# Substitutions in a nanobody against a bacterial methyltransferase

The starting design was a 126-residue nanobody (VHH) modelled against helices and loops of a bacterial methylated-DNA--[protein]-cysteine S-methyltransferase. All structures and effects reported here were computed, not measured.

Target sequence: MRQKLTPFQKAVYAATMEIPLGETRSYAWIARRIGSPKSSRAVGNALNKNPYAPFVPCHRVISSDGSLGGFRGGLVKKLRLLKQERKFSRAKKSMVVSR

Starting nanobody, numbered sequentially along the chain: QVQLQESGGGLVQPGSSLRLSCAASGFTFDDDMEHWVRQAPGKGPEWVSIIIPILGLTNYATSVKGRFSISRDNPSKTLYLQMNSLRPEDSAVYYCARSRPGTNPYPYGNLDFDYRGQGTQVTVSS

Folding the sequences together gives this model.
Amino acid sequence: MRQKLTPFQKAVYAATMEIPLGETRSYAWIARRIGSPKSSRAVGNALNKNPYAPFVPCHRVISSDGSLGGFRGGLVKKLRLLKQERKFSRAKKSMVVSR
Amino acid sequence: QVQLQESGGGLVQPGSSLRLSCAASGFTFDDDMEHWVRQAPGKGPEWVSIIIPILGLTNYATSVKGRFSISRDNPSKTLYLQMNSLRPEDSAVYYCARSRPGTNPYPYGNLDFDYRGQGTQVTVSS
């Protein structure tokens, strides 16, 4: 009855959960992390289908050039989430936070 | 409809450990996300930890990572929170909760938590 997850989707979501609050990683980073370095577009597709947001924090995955890429909830929401997380992270630790 | 019952709280000294349990009765979905949430007096709810049983994945709030461990006994569907190195700021009523995949993708305070039990009090005081 519920959505079936492929092994690829599970691997993508697991790697995405490793991204700390206030940080970002690229789609290519996820692809390399899961052992499929040529799969960046497929990673993006899997993240677009993520039913576990925000606990699987797909909003923390961006393009390698620093642009936001895609986001199921729209780029305005993605940017707001990232700004809020960065603000929270700065309040709690030294200023070593990169995109 | 599920009913949730938390237990295992108590009064302990700083540095102590406690293990919380959450019993579920009634109908449950195997792909639900399962959470611990806590609420200190006069404060809003604070998310603590999640397990996503279908993925076998867990995550934690920064304030508890490395000290707390969430787990689940799959046959009984009992959820646990092992709390080590407890601090006075961990004092709160602890609730277990379930949320359904795909029902609320917005993460700010708009998280779709379903608080079913009365909670269990944890007090960390010297």

Binder H35, W47 and I50 gathered around target F55, while binder M33, I52, L55 and P101 met target Y52. In CDR1, D31 formed a salt bridge with target R2. CDR2 lay against the target helix bearing K10, Y13, A14 and M17, and G102 in CDR3 shared a backbone hydrogen bond with target P51.

## The CDR3 flank and the CDR1 and CDR2 contacts

Step 1 combined D to N at position 31 with Y to W at position 108, and the complex was predicted to weaken. D31 had paired with target R2, while Y108 had grazed target L81 and Q84. The variant could not be placed reliably, so loss of the charge was only one possible cause.

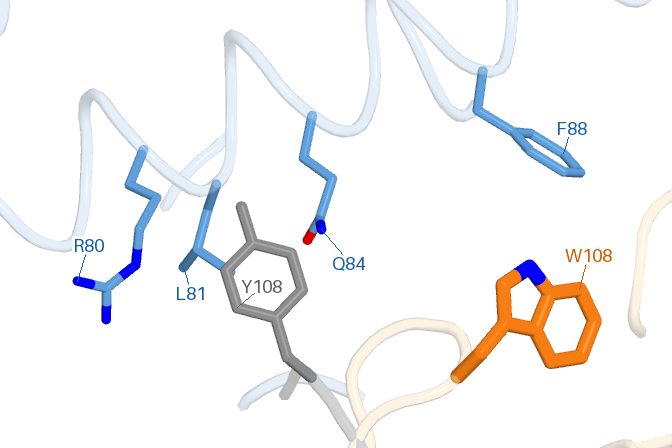
Y to W at position 108, overlaid on the parent pose, with the old side chain gray, the new one orange and target R80, L81, Q84 and F88 blue. These views use one predicted model apiece and draw its polar contacts as dashes; the discussion ignores those that don't recur across predictions.

Step 2, Y to L at position 108, gave a variant expected to bind about as tightly as the parent sequence. Leucine reached target P54, but binder P107 lost its contact there, suggesting an even exchange. The substitution was not kept.

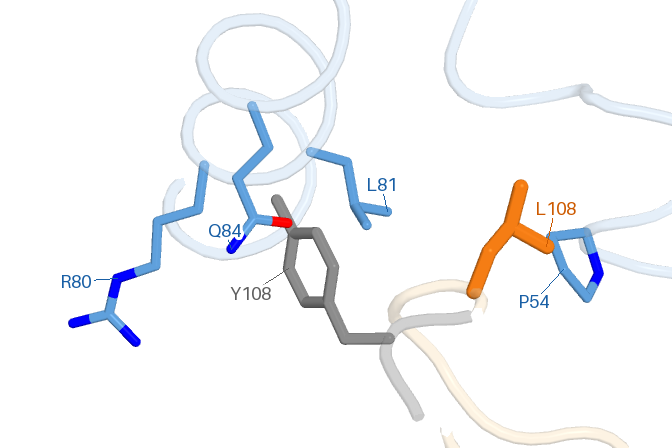
Y to L at position 108, with target P54, R80, L81 and Q84.

With I to W at position 50 and L to W at position 55, the step 3 variant was predicted to bind much as before. W50 added target M17 and V56 to the existing F55 contact, and W55 added target K4 and a hydrogen bond to Y52. These extra contacts did not explain the unchanged outcome, and the parent sequence was retained.

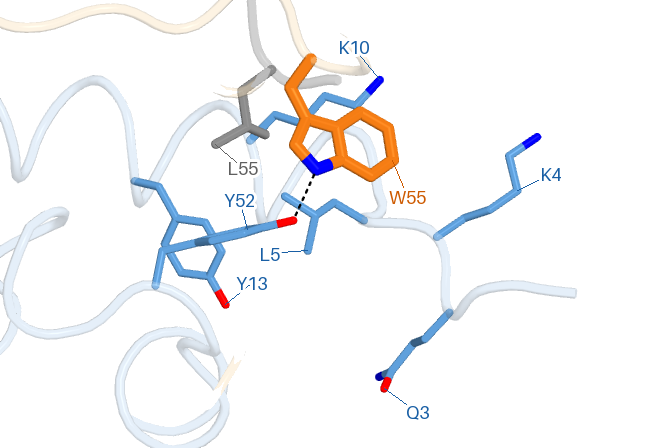
L to W at position 55, with target Q3, K4, L5, K10, Y13 and Y52.

## CDR3 around target P54 and F55

Owing to P to V at position 105 in step 4, the modelled complex strengthened. Proline had only brushed target A53 and P54, whereas valine rested against F55. Binder M33 also reached that ring, and Y106 gained a hydrogen bond to target E85. Fuller nonpolar cover of F55 plausibly helped, and V105 was carried forward.

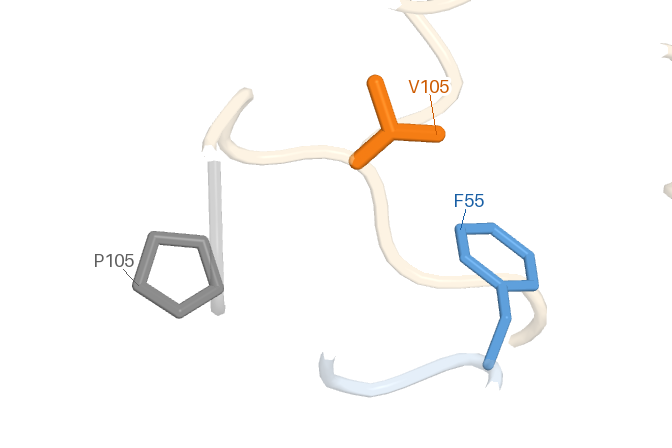
P to V at position 105 beside target F55, with the old binder overlaid on the new pose.

Step 5 paired Y to T at position 106 with Y to I at position 108, and tighter binding was expected. T106 kept the contact with target P54 but gave up L81 and the E85 hydrogen bond. Y108 had by then lain against target L21 and F88, with a backbone hydrogen bond to Q84; isoleucine packed against all three and E85. The smaller branched side chains may have fitted this surface better, although their effects were not separated. Both entered the parent sequence.

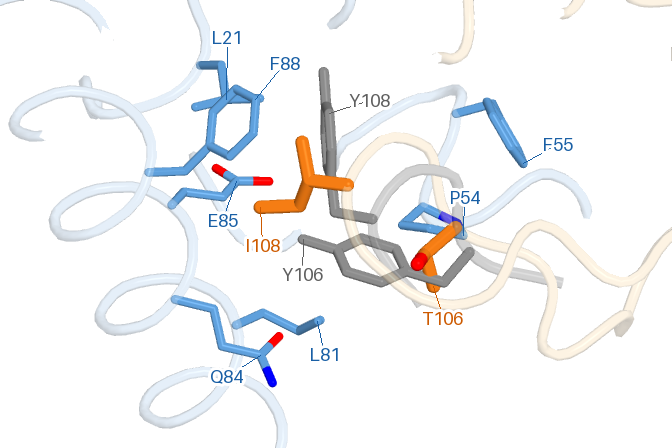
Y to T at position 106 and Y to I at position 108, with target L21, P54, F55, L81, Q84, E85 and F88.

## CDR2 and the target's amino-terminal region

After I to V at position 54 in step 6, the nanobody was predicted to bind about as readily as before. Both side chains touched target Y52, so the extra carbon apparently mattered little. Isoleucine stayed.

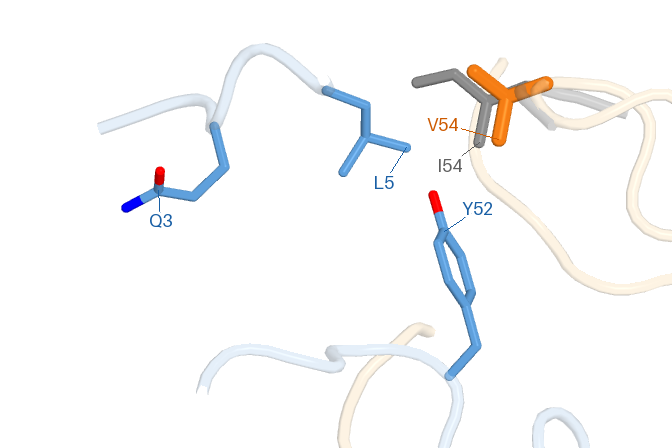
I to V at position 54, with target Q3, L5 and Y52.

Step 7 introduced L to W at position 57 and P to L at position 107, and the modelled complex weakened greatly. W57 spread beyond target Y13, A14 and M17 to K10, Y52 and V56, while L107 touched P54 as well as F55. However, the nanobody shifted, parting its M33 from target F55 and its I54 from Y52. Added bulk or lost proline rigidity could have been responsible, and neither substitution was kept.

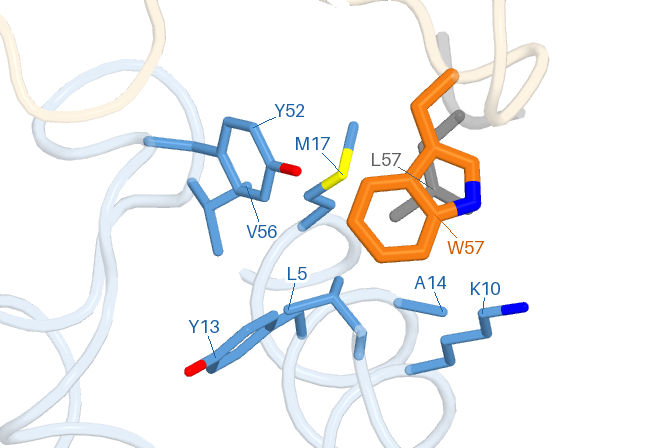
L to W at position 57, with target K10, Y13, A14, M17, Y52 and V56.

The step 8 variant, with D to N at position 30 and G to S at position 102, was expected to bind far more weakly. D30 had formed a salt bridge with target R2 in the parent sequence, whereas N30 found no lasting partner. S102 preserved the backbone bond to target P51, but the pose moved and binder V105 left F55. The lost charge was a plausible, though not isolated, cause. The pair was dropped.

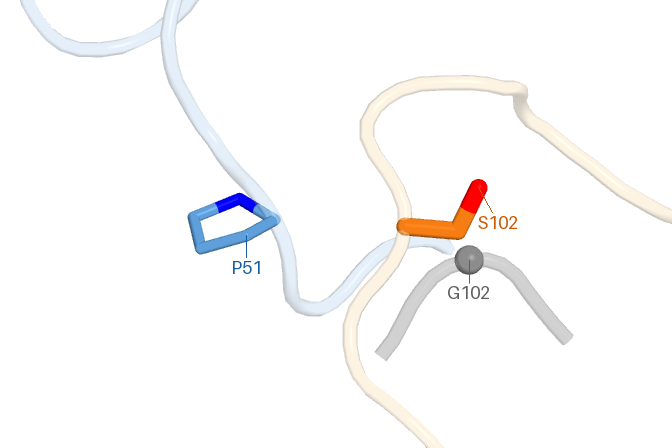
G to S at position 102, with target P51.

## The pocket around target F55

With H to W at position 35 in step 9, the nanobody was predicted to bind far less readily. Histidine had rested against target F55, and the variant had no dependable placement. The larger indole probably could not fit beside that ring, and H35 was retained.

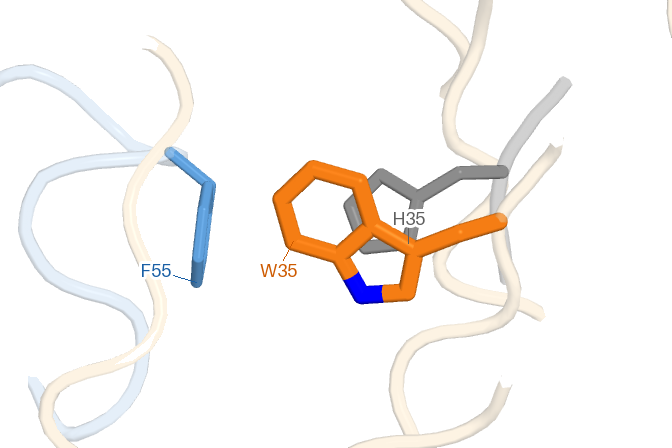
H to W at position 35, with target F55.

Owing to H to L at position 35 and P to V at position 107 in step 10, the computed complex weakened greatly. Both original residues had contacted target F55, but L35 scarcely reached it and V107 made no persistent target contact. A new salt bridge from binder D32 to target R2 apparently could not offset the looser pocket. Neither substitution was kept.

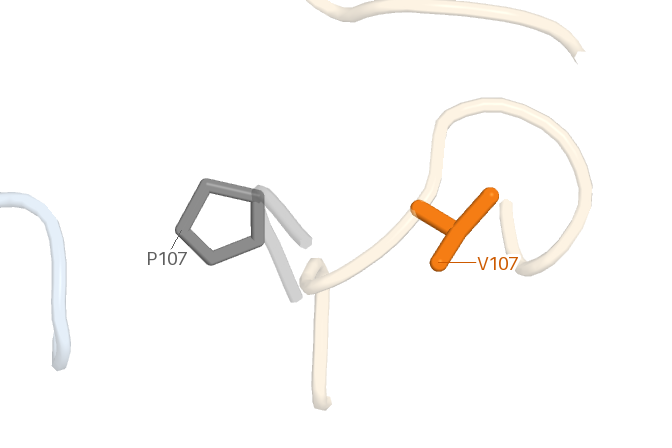
P to V at position 107, with the old binder overlaid on the new pose.

Step 11 joined H to W at position 35 with I to Y at position 108, and much weaker binding was expected. The parent residues had touched target F55 and the patch around L21 and F88, respectively; the variant could not be positioned with confidence and was dropped. W35 alone had been similarly damaging, so the tyrosine's share remained unknown.

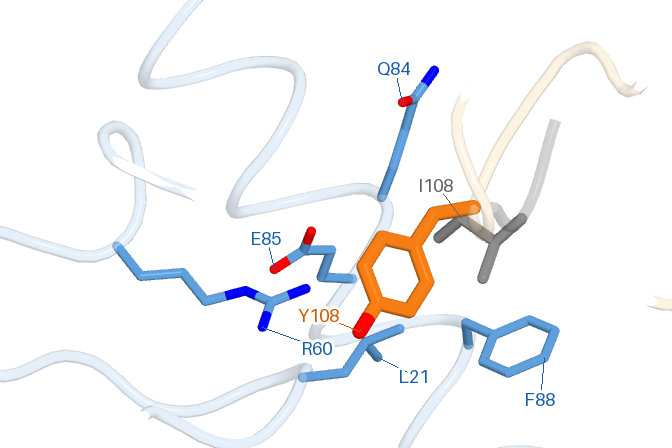
I to Y at position 108, overlaid on the parent pose, with target L21, R60, Q84, E85 and F88.

Carrying P to G at position 107, the step 12 variant was predicted to bind far less readily. Glycine lost proline's contact with target F55, the pose shifted, and binder M33 also left that ring. This single substitution suggested that proline supplied packing, loop rigidity or both. P107 stayed.

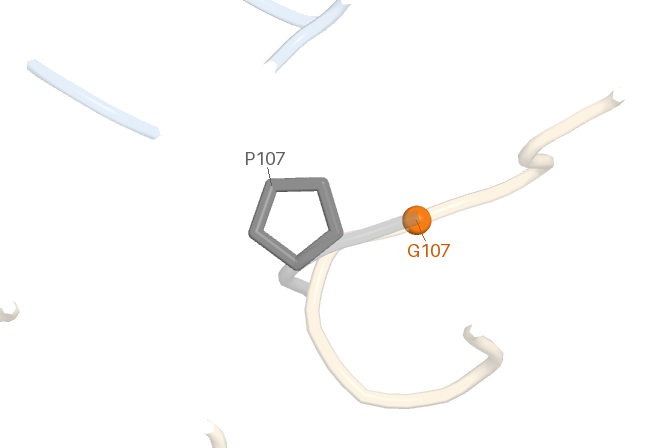
P to G at position 107, with the old binder overlaid on the new pose.

## Contacts near target M17, P51 and R2

Step 13 combined L to S at position 57 with G to N at position 102, and the modelled complex strengthened. Serine kept target M17 but released Y13 and A14. Asparagine retained the backbone bond to target P51, packed against it and added a hydrogen bond to R72. Binder D31 also gained hydrogen bonds to the backbone of target R2 and Q3. The polar gains may have outweighed the lost packing, and both substitutions were carried forward without being tested singly.

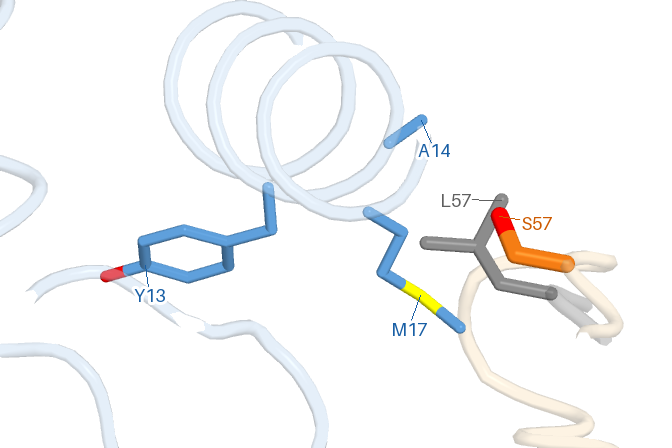
L to S at position 57, with target Y13, A14 and M17.

In step 14, N to G at position 102 with T to G at position 106 was expected to bind more weakly than the parent sequence. The hydrogen bond to target R72 vanished, G106 only skimmed P54 and F55, and binder D31 lost its bonds to the R2 and Q3 backbone. This was consistent with a useful N102 side chain, although two glycines might also have loosened CDR3. Neither was kept.

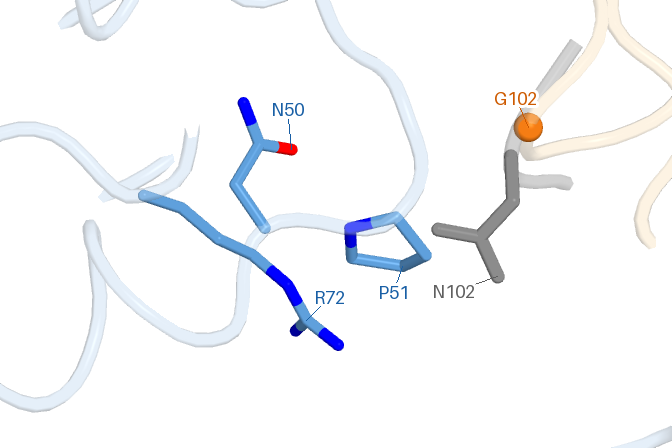
N to G at position 102, with target N50, P51 and R72.

With D to N at position 31 and I to P at position 54 in step 15, predicted binding fell sharply. D31 had engaged target M1, R2, Q3 and Y52, including the R2 salt bridge, whereas N31 merely grazed Y52. Proline largely gave up isoleucine's packing against target L5 and Y52. Either loss could have contributed, and the parent sequence stood.

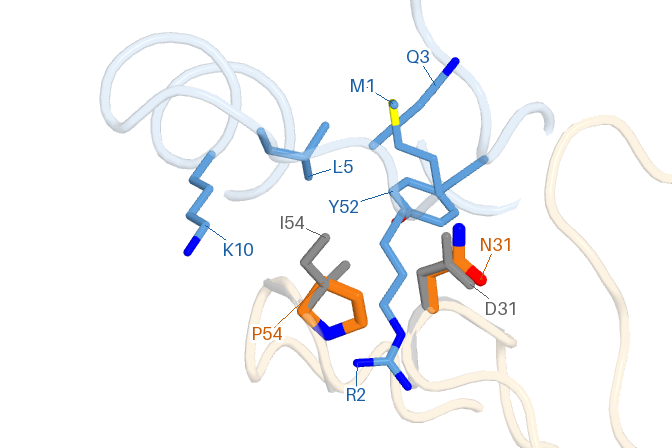
D to N at position 31 and I to P at position 54, with target M1, R2, Q3, L5, K10 and Y52.

Following T to S at position 106 in step 16, the modelled complex remained about as stable. Serine only brushed target P54 and F55, suggesting that threonine's closer packing against P54 contributed little. T106 was retained.

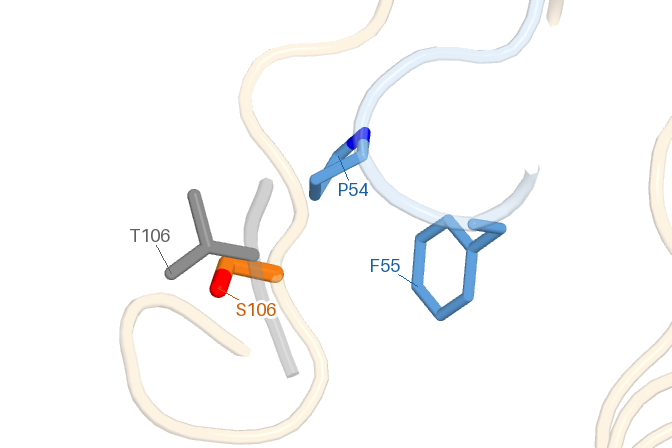
T to S at position 106, with target P54 and F55.

## The interface as a whole

The step 13 variant ranked best overall, far above the starting design, with a confidently predicted interface. It differed from the start by S57, N102, V105, T106 and I108.

Final sequence: QVQLQESGGGLVQPGSSLRLSCAASGFTFDDDMEHWVRQAPGKGPEWVSIIIPILGSTNYATSVKGRFSISRDNPSKTLYLQMNSLRPEDSAVYYCARSRPNTNVTPIGNLDFDYRGQGTQVTVSS

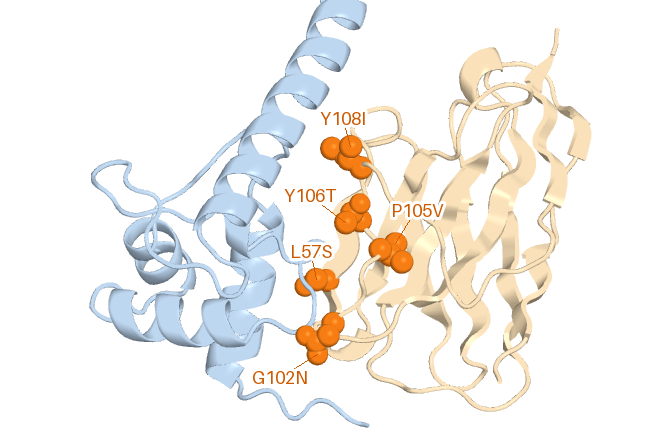
The final complex, with the target pale blue, the binder pale orange and side chains differing from the start as orange spheres.

The predictions favored a close, largely nonpolar enclosure of target F55 by binder M33, H35, W47, I50, V105 and P107. Single substitutions gave the clearest evidence, supporting valine over proline at position 105, histidine over tryptophan at 35 and proline over glycine at 107.

Paired substitutions suggested, less directly, acidic side chains at binder positions 30 and 31 near target R2, asparagine at 102 toward target P51 and R72, and isoleucine at 108 against target L21 and F88. Small polar residues sufficed at positions 57 and 106, and either isoleucine or valine at 54 served against target Y52.

The predictions disfavored every variant that replaced binder H35 or P107 or neutralized D30 or D31. Variants with tryptophan in CDR2 reached more target residues without a predicted gain, so fit around F55 and well-placed polar partners appeared to matter more than bulk.